Editing a helical minibinder against Rof

A methionine on an exposed helix was the most distinctive residue of this site on Rof, a transcriptional antiterminator from Gammaproteobacteria incertae sedis. Near it lay a histidine, a tyrosine and several acidic side chains.

The target sequence: MSDDYTPIDCGLYSRFEVAIMHRCRLRLSWSDVTGTAHIDTVMPLDLETREGSEYLIAESSLGDAIRLRLDLITSFDPVDECIE

The starting binder, 66 residues in two helices: NQRRQRAYAAIYNFFRRLAENIAEEIRSSGLSDEEIREKLEELYEEIDERMERHLEREERWLEQQQ

The two are predicted to dock like this:
């Protein structure tokens, strides 16, 4: 079910940690809870666990704070010459 | 158990290497010595906090594998 959170792999989780610590912008693709696909370039800021679900806290390309459930992110690529 | 010990060692090594890489960037940044010292202190504090949260996540992950 798209509403049930499934923890992502530890290696993938670690890649978000790297991007956050290096202040590396990410081109993300994700599906929202309605199934609509989204793409944006975001600045990842933090990881949060809340009520058993895990989220990427990020700043959107428009400067808005967004929270993205990790298991709904379908791809990400570092945008700049981030060290990772 | 062995699985838990290996996971914790991997997490420790991951954050140690991450801190070392960023610390080298800070030392090579062209900032003043005072600014470098301040950023390194902030780096290691944030690394410790993130490592603690990562360890807590690993414990939750292991519980879900049971």

All structures and outcomes here were computed, with each edit judged from a predicted interface rather than an experiment. Edited positions belong to the binder, and target residues are marked as Rof's.

Trial 1 made I22V and E49S. I22, in the first helix, rested against Rof's M21 and H22, while E49, in the second, made no lasting contact. With these edits, predicted binding improved, and both were kept. V22 held the same partners, S49 stayed free, and the binder's E25 gained a hydrogen bond to Rof's H22. Perhaps the smaller valine made room for it, though neither edit was tested alone.

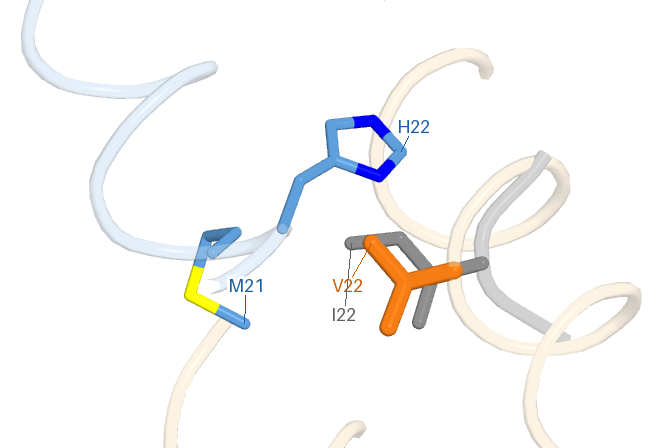
I22V beside Rof's M21 and H22, with the old side chain gray, the new one orange and target residues blue. The close-ups each come from a single predicted structure, whose polar contacts are dashed; the text counts only contacts that most of the models share.

Trial 2 combined R6E, V22I, E46N and R53K. R6 was off the interface, V22 touched Rof's M21 and H22, and E46 touched that methionine too. R53 formed a salt bridge with Rof's D46 and a hydrogen bond to its L47 backbone. In this variant, modelled recognition was far poorer than in the running best. I22 and N46 kept their partners, but K53 only grazed Rof's D46, and the binder's R50 lost its bond to Rof's L45 backbone. Lysine, shorter and with a single amino tip, probably could not bridge acid and backbone as arginine had.

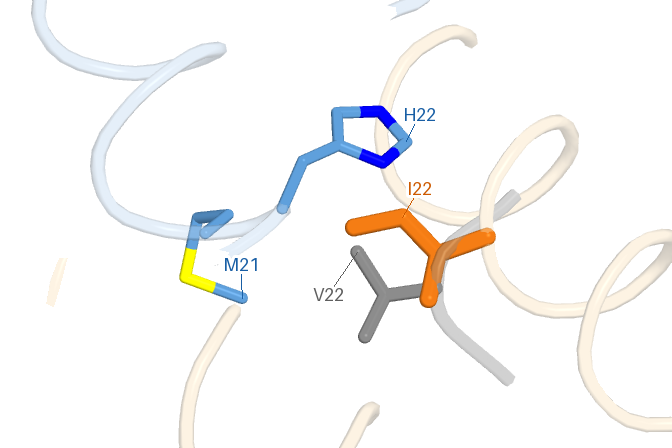
V22I beside Rof's M21 and H22.

Trial 3 made F14L, L18T, I47A and R57A. F14 covered Rof's S14, E17 and V18, L18 met its E17, V18 and M21, and I47 flanked that methionine. R57 lay along Rof's Y13, paired with its E54 and hydrogen-bonded to its I8 backbone. The variant's predicted affinity sank far below the running best. No reliable complex emerged, plausibly because smaller side chains stripped away both nonpolar cover and a charge pair.

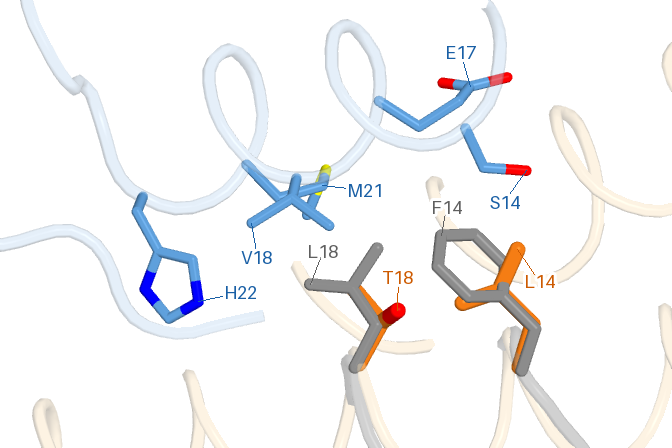
F14L and L18T, superposed on the earlier pose, with Rof's S14, E17, V18, M21 and H22.

Trial 4 tried F14D, L18I, E25S and H54D. F14 and L18 covered Rof's helix around V18, E25 bonded to its H22, and H54 touched its Y13 and hydrogen-bonded to its E17. These edits likely made a much looser binder. Its position was uncertain, but aspartates near Rof's E17 would be expected to repel it.

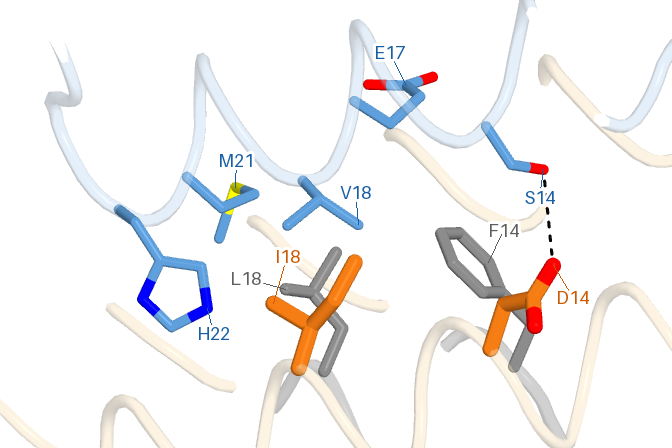
L18I and F14D with Rof's S14, E17, V18, M21 and H22.

Trial 5 brought F15L, L18Y, E25D and R57K. F15 leaned on Rof's E17, L18 on its E17, V18 and M21, E25 reached its H22, and R57 linked its I8, Y13 and E54. This variant's computed binding was much weaker than that of the running best, with no dependable placement. Tyrosine may have crowded the helix, or the shorter aspartate and lysine may have missed their partners.

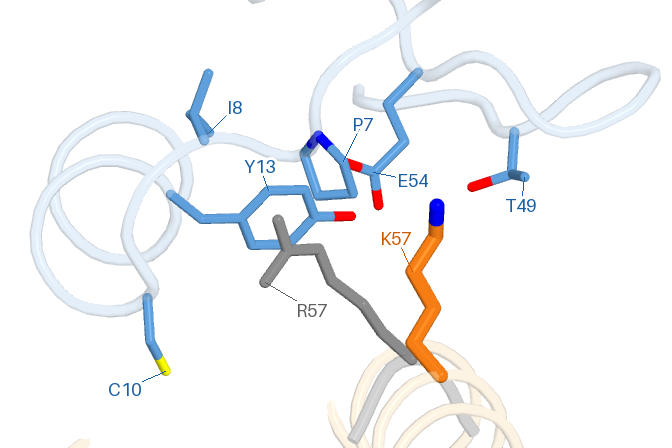
R57K, superposed on the earlier pose, with Rof's P7, I8, C10, Y13, T49 and E54.

Trial 6 made Q2R, N21D and H54M. Q2 was clear of the target, N21 brushed Rof's H22 and E84, and H54 touched its Y13 and bonded to its E17. Here predicted binding improved, and all three edits were carried forward. R2 stayed clear, D21 just brushed Rof's H22, and M54 settled against its Y13 and E17. A flexible nonpolar chain may have fitted the ring well enough to repay the lost hydrogen bond, although the other edits could have contributed.

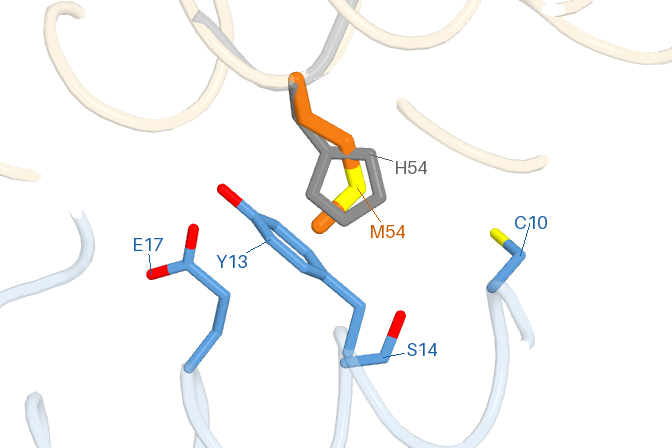
H54M with Rof's C10, Y13, S14 and E17.

Trial 7 combined F14M, E46L and I47D. F14 spanned Rof's S14, E17 and V18, while E46 and I47 bordered its M21. Modelled recognition was far poorer than in the running best, and the binder found no settled position. A charge beside the methionine was a plausible cause, as was losing the broad phenyl ring.

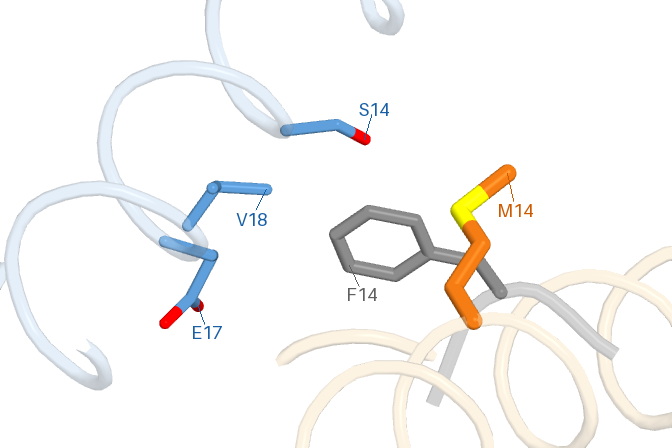
F14M, superposed on the earlier pose, with Rof's S14, E17 and V18.

Trial 8 made V22E, E25S, R50Y and M54Q. V22 touched Rof's M21 and H22, E25 bonded to that histidine, and M54 met Rof's Y13 and E17. R50 lay against Rof's M21, formed salt bridges with its E17 and D46, and bonded to its L45 backbone. Predicted affinity fell far below the running best. The complex was too uncertain to inspect, but tyrosine could not have supplied those salt bridges, and two nonpolar contacts had turned polar.

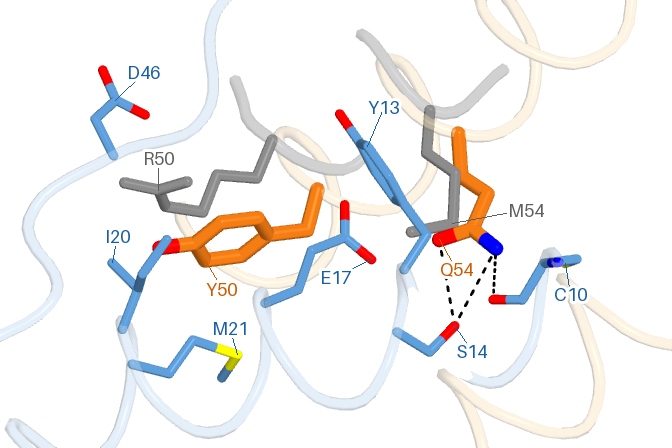
R50Y and M54Q with Rof's C10, Y13, S14, E17, I20, M21 and D46.

Trial 9 tried L18F, E25D, E46Y and R50P. L18 and E46 adjoined Rof's M21, E25 held its H22, and R50 joined its E17, L45 and D46. The result was likely a far looser binder, with no trustworthy docking. Proline removed the charge and may also have disrupted the second helix.

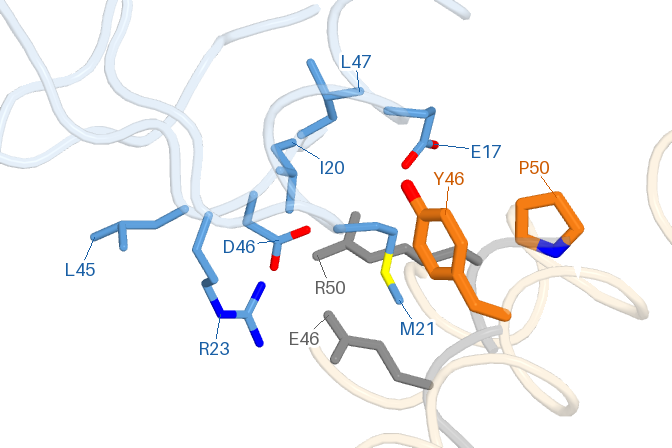
R50P and E46Y, superposed on the earlier pose, with Rof's E17, I20, M21, R23, L45, D46 and L47.

Trial 10 made F15N, E25D and R57V. F15 touched Rof's E17, E25 its H22, and R57 its I8, Y13 and E54. Computed binding was much weaker than that of the running best. The arrangement was unresolved, though valine presumably lacked both the reach and the charge for Rof's E54.

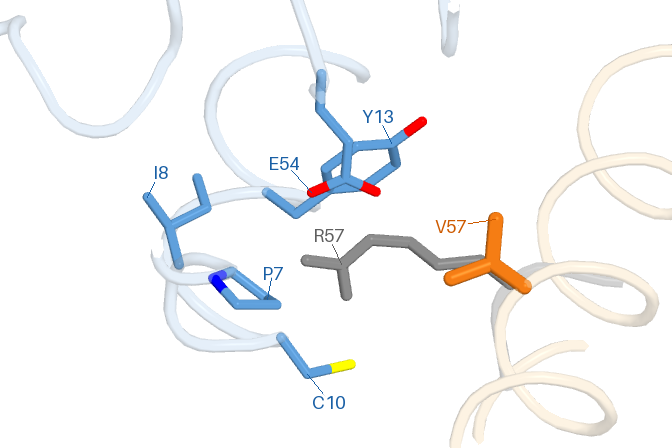
R57V, superposed on the earlier pose, with Rof's P7, I8, C10, Y13 and E54.

Trial 11 brought Y8H, E35V, E59D and W61M. None of the old residues held a lasting contact, although W61 had touched Rof's P7 in the starting design. Predicted binding improved, and this became the running best. Of the new residues only M61 engaged the target, resting on P7. Methionine may have adapted to the proline ring more easily than rigid tryptophan, but the edit was not isolated.

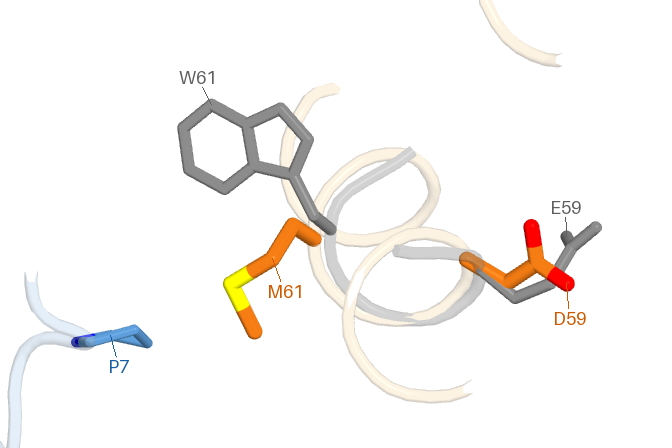
W61M and E59D with Rof's P7.

Trial 12 made Q5R and R37D, both at positions clear of the target. Modelled recognition was about equal to that of the running best, which stayed unchanged. Neither new residue engaged Rof, which probably explained the indifference.

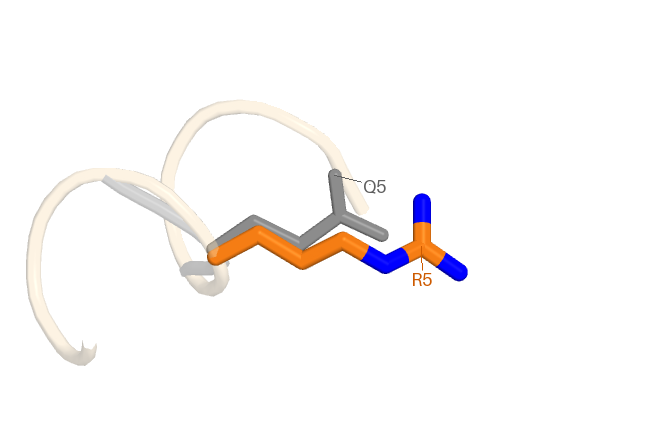
Q5R, with no target residue near enough to draw.

Trial 13 combined V22M, E25T, R50F and R57E. V22 touched Rof's M21, E25 bonded to its H22, and the arginines paired with its E17, D46 and E54. Expected affinity dropped far below the running best, and no clear binding mode remained. Removing both arginines and facing Rof's E54 with another acid probably spoiled the charge match.

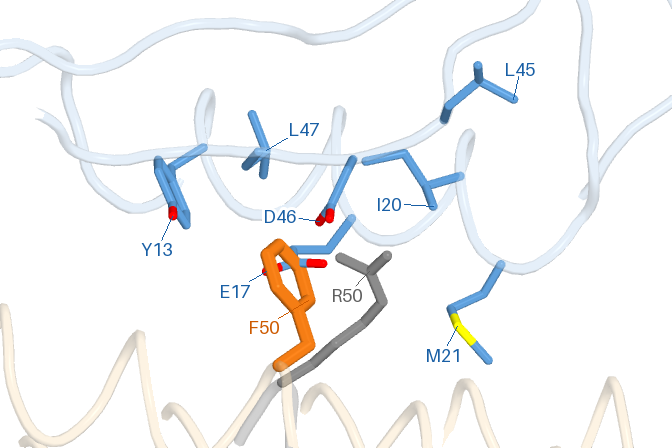
R50F, superposed on the earlier pose, with Rof's Y13, E17, I20, M21, L45, D46 and L47.

Trial 14 made F15Y, V22H, R57G and M61W. The old residues met Rof's E17, its M21, its I8, Y13 and E54, and its P7, respectively. These edits likely loosened binding greatly, leaving the placement in doubt. Glycine offered no side chain to replace the arginine and could have weakened the helix.

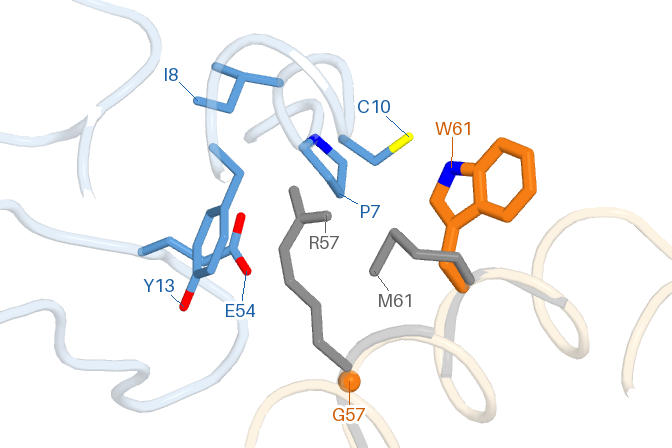
R57G and M61W, superposed on the earlier pose, with Rof's P7, I8, C10, Y13 and E54.

Trial 15 tried V22L, L43K and M61W. V22 rested on Rof's M21, L43 grazed it, and M61 touched Rof's P7. Computed binding was far weaker than that of the running best, without a credible complex. Earlier designs had tolerated W61, so suspicion fell more on the leucine's shape or on a lysine where L43 may have supported the binder's fold.

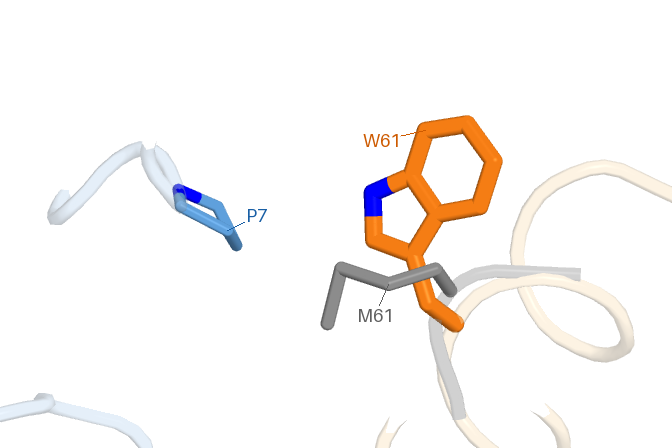
M61W, superposed on the earlier pose, with Rof's P7.

Trial 16 made E25Q, E46I and R57L. E25 bonded to Rof's H22, E46 bordered its M21, and R57 tied together its I8, Y13 and E54. Predicted binding suffered badly, and the binder could not be placed with assurance. Leucine might have covered the tyrosine but could make neither of the arginine's polar links.

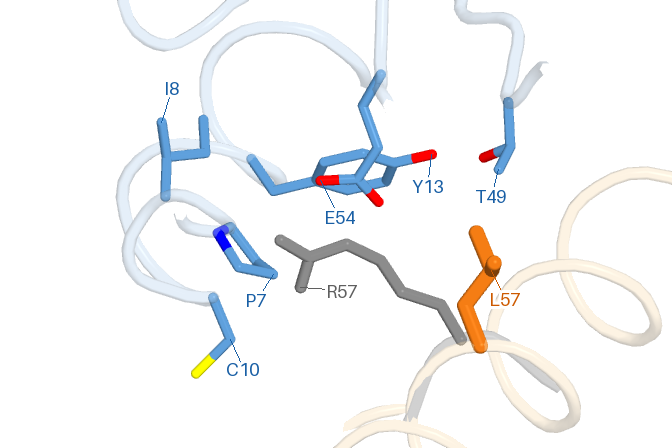
R57L, superposed on the earlier pose, with Rof's P7, I8, C10, Y13, T49 and E54.

Trial 17 combined F15N, R50N and R57L. F15 touched Rof's E17, R50 paired with its E17 and D46, and R57 with its E54. Modelled recognition was far poorer than in the running best. No firm arrangement appeared, probably because neutral replacements left those acids without their arginines.

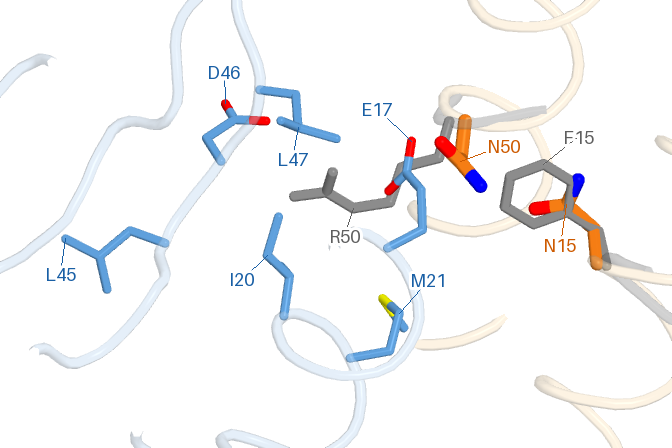
R50N and F15N, superposed on the earlier pose, with Rof's E17, I20, M21, L45, D46 and L47.

Trial 18 made L43N and R50Q. L43 skimmed Rof's M21, while R50 engaged its E17, M21, L45 and D46. Predicted affinity sank far below the running best, with no convincing complex. Glutamine could donate hydrogen bonds but not form salt bridges, though a polar residue at 43 may have shared the blame.

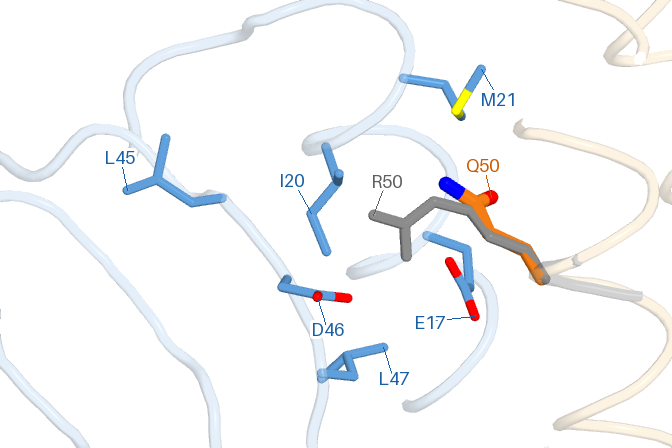
R50Q, superposed on the earlier pose, with Rof's E17, I20, M21, L45, D46 and L47.

The overall best came from trial 11 and carried Q2R, Y8H, N21D, I22V, E35V, E49S, H54M, E59D and W61M. Its interface was modelled with confidence, and its predicted binding was far better than the start's.

Its sequence: NRRRQRAHAAIYNFFRRLAEDVAEEIRSSGLSDEVIREKLEELYEEIDSRMERMLEREDRMLEQQQ

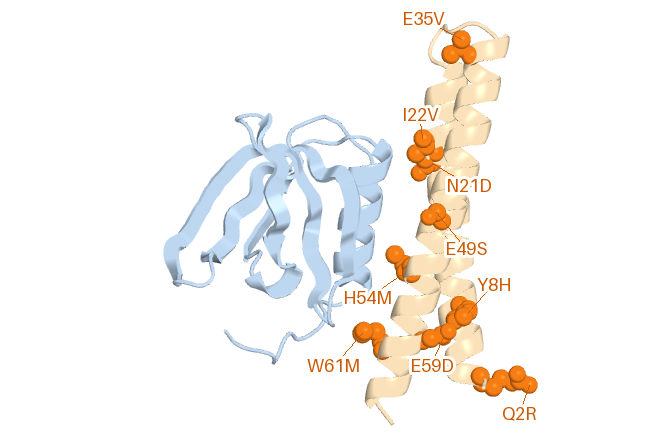
The final complex, with Rof pale blue, the binder pale orange and side chains changed from the start as orange spheres.

The predictions favored nonpolar cover for Rof's helix: F14, F15 and L18 around its E17 and V18, then L18, V22 and I47 around its M21, with E46 alongside. At the edges they favored E25 as a hydrogen-bond partner for Rof's H22, and flexible methionines at 54 and 61 against its Y13 and P7. They also favored arginines able to reach both an acid and the backbone: R50 for Rof's E17, D46 and L45, R53 for its D46 and L47, and R57 for its E54 and I8.

Since edits always came in groups, these preferences remained inferences. The changes to avoid, on these predictions, were replacing those arginines, even with lysine, putting acids at 14, 54 or 57 opposite Rof's own, and adding polar groups at 22, 43 or 47 near its M21.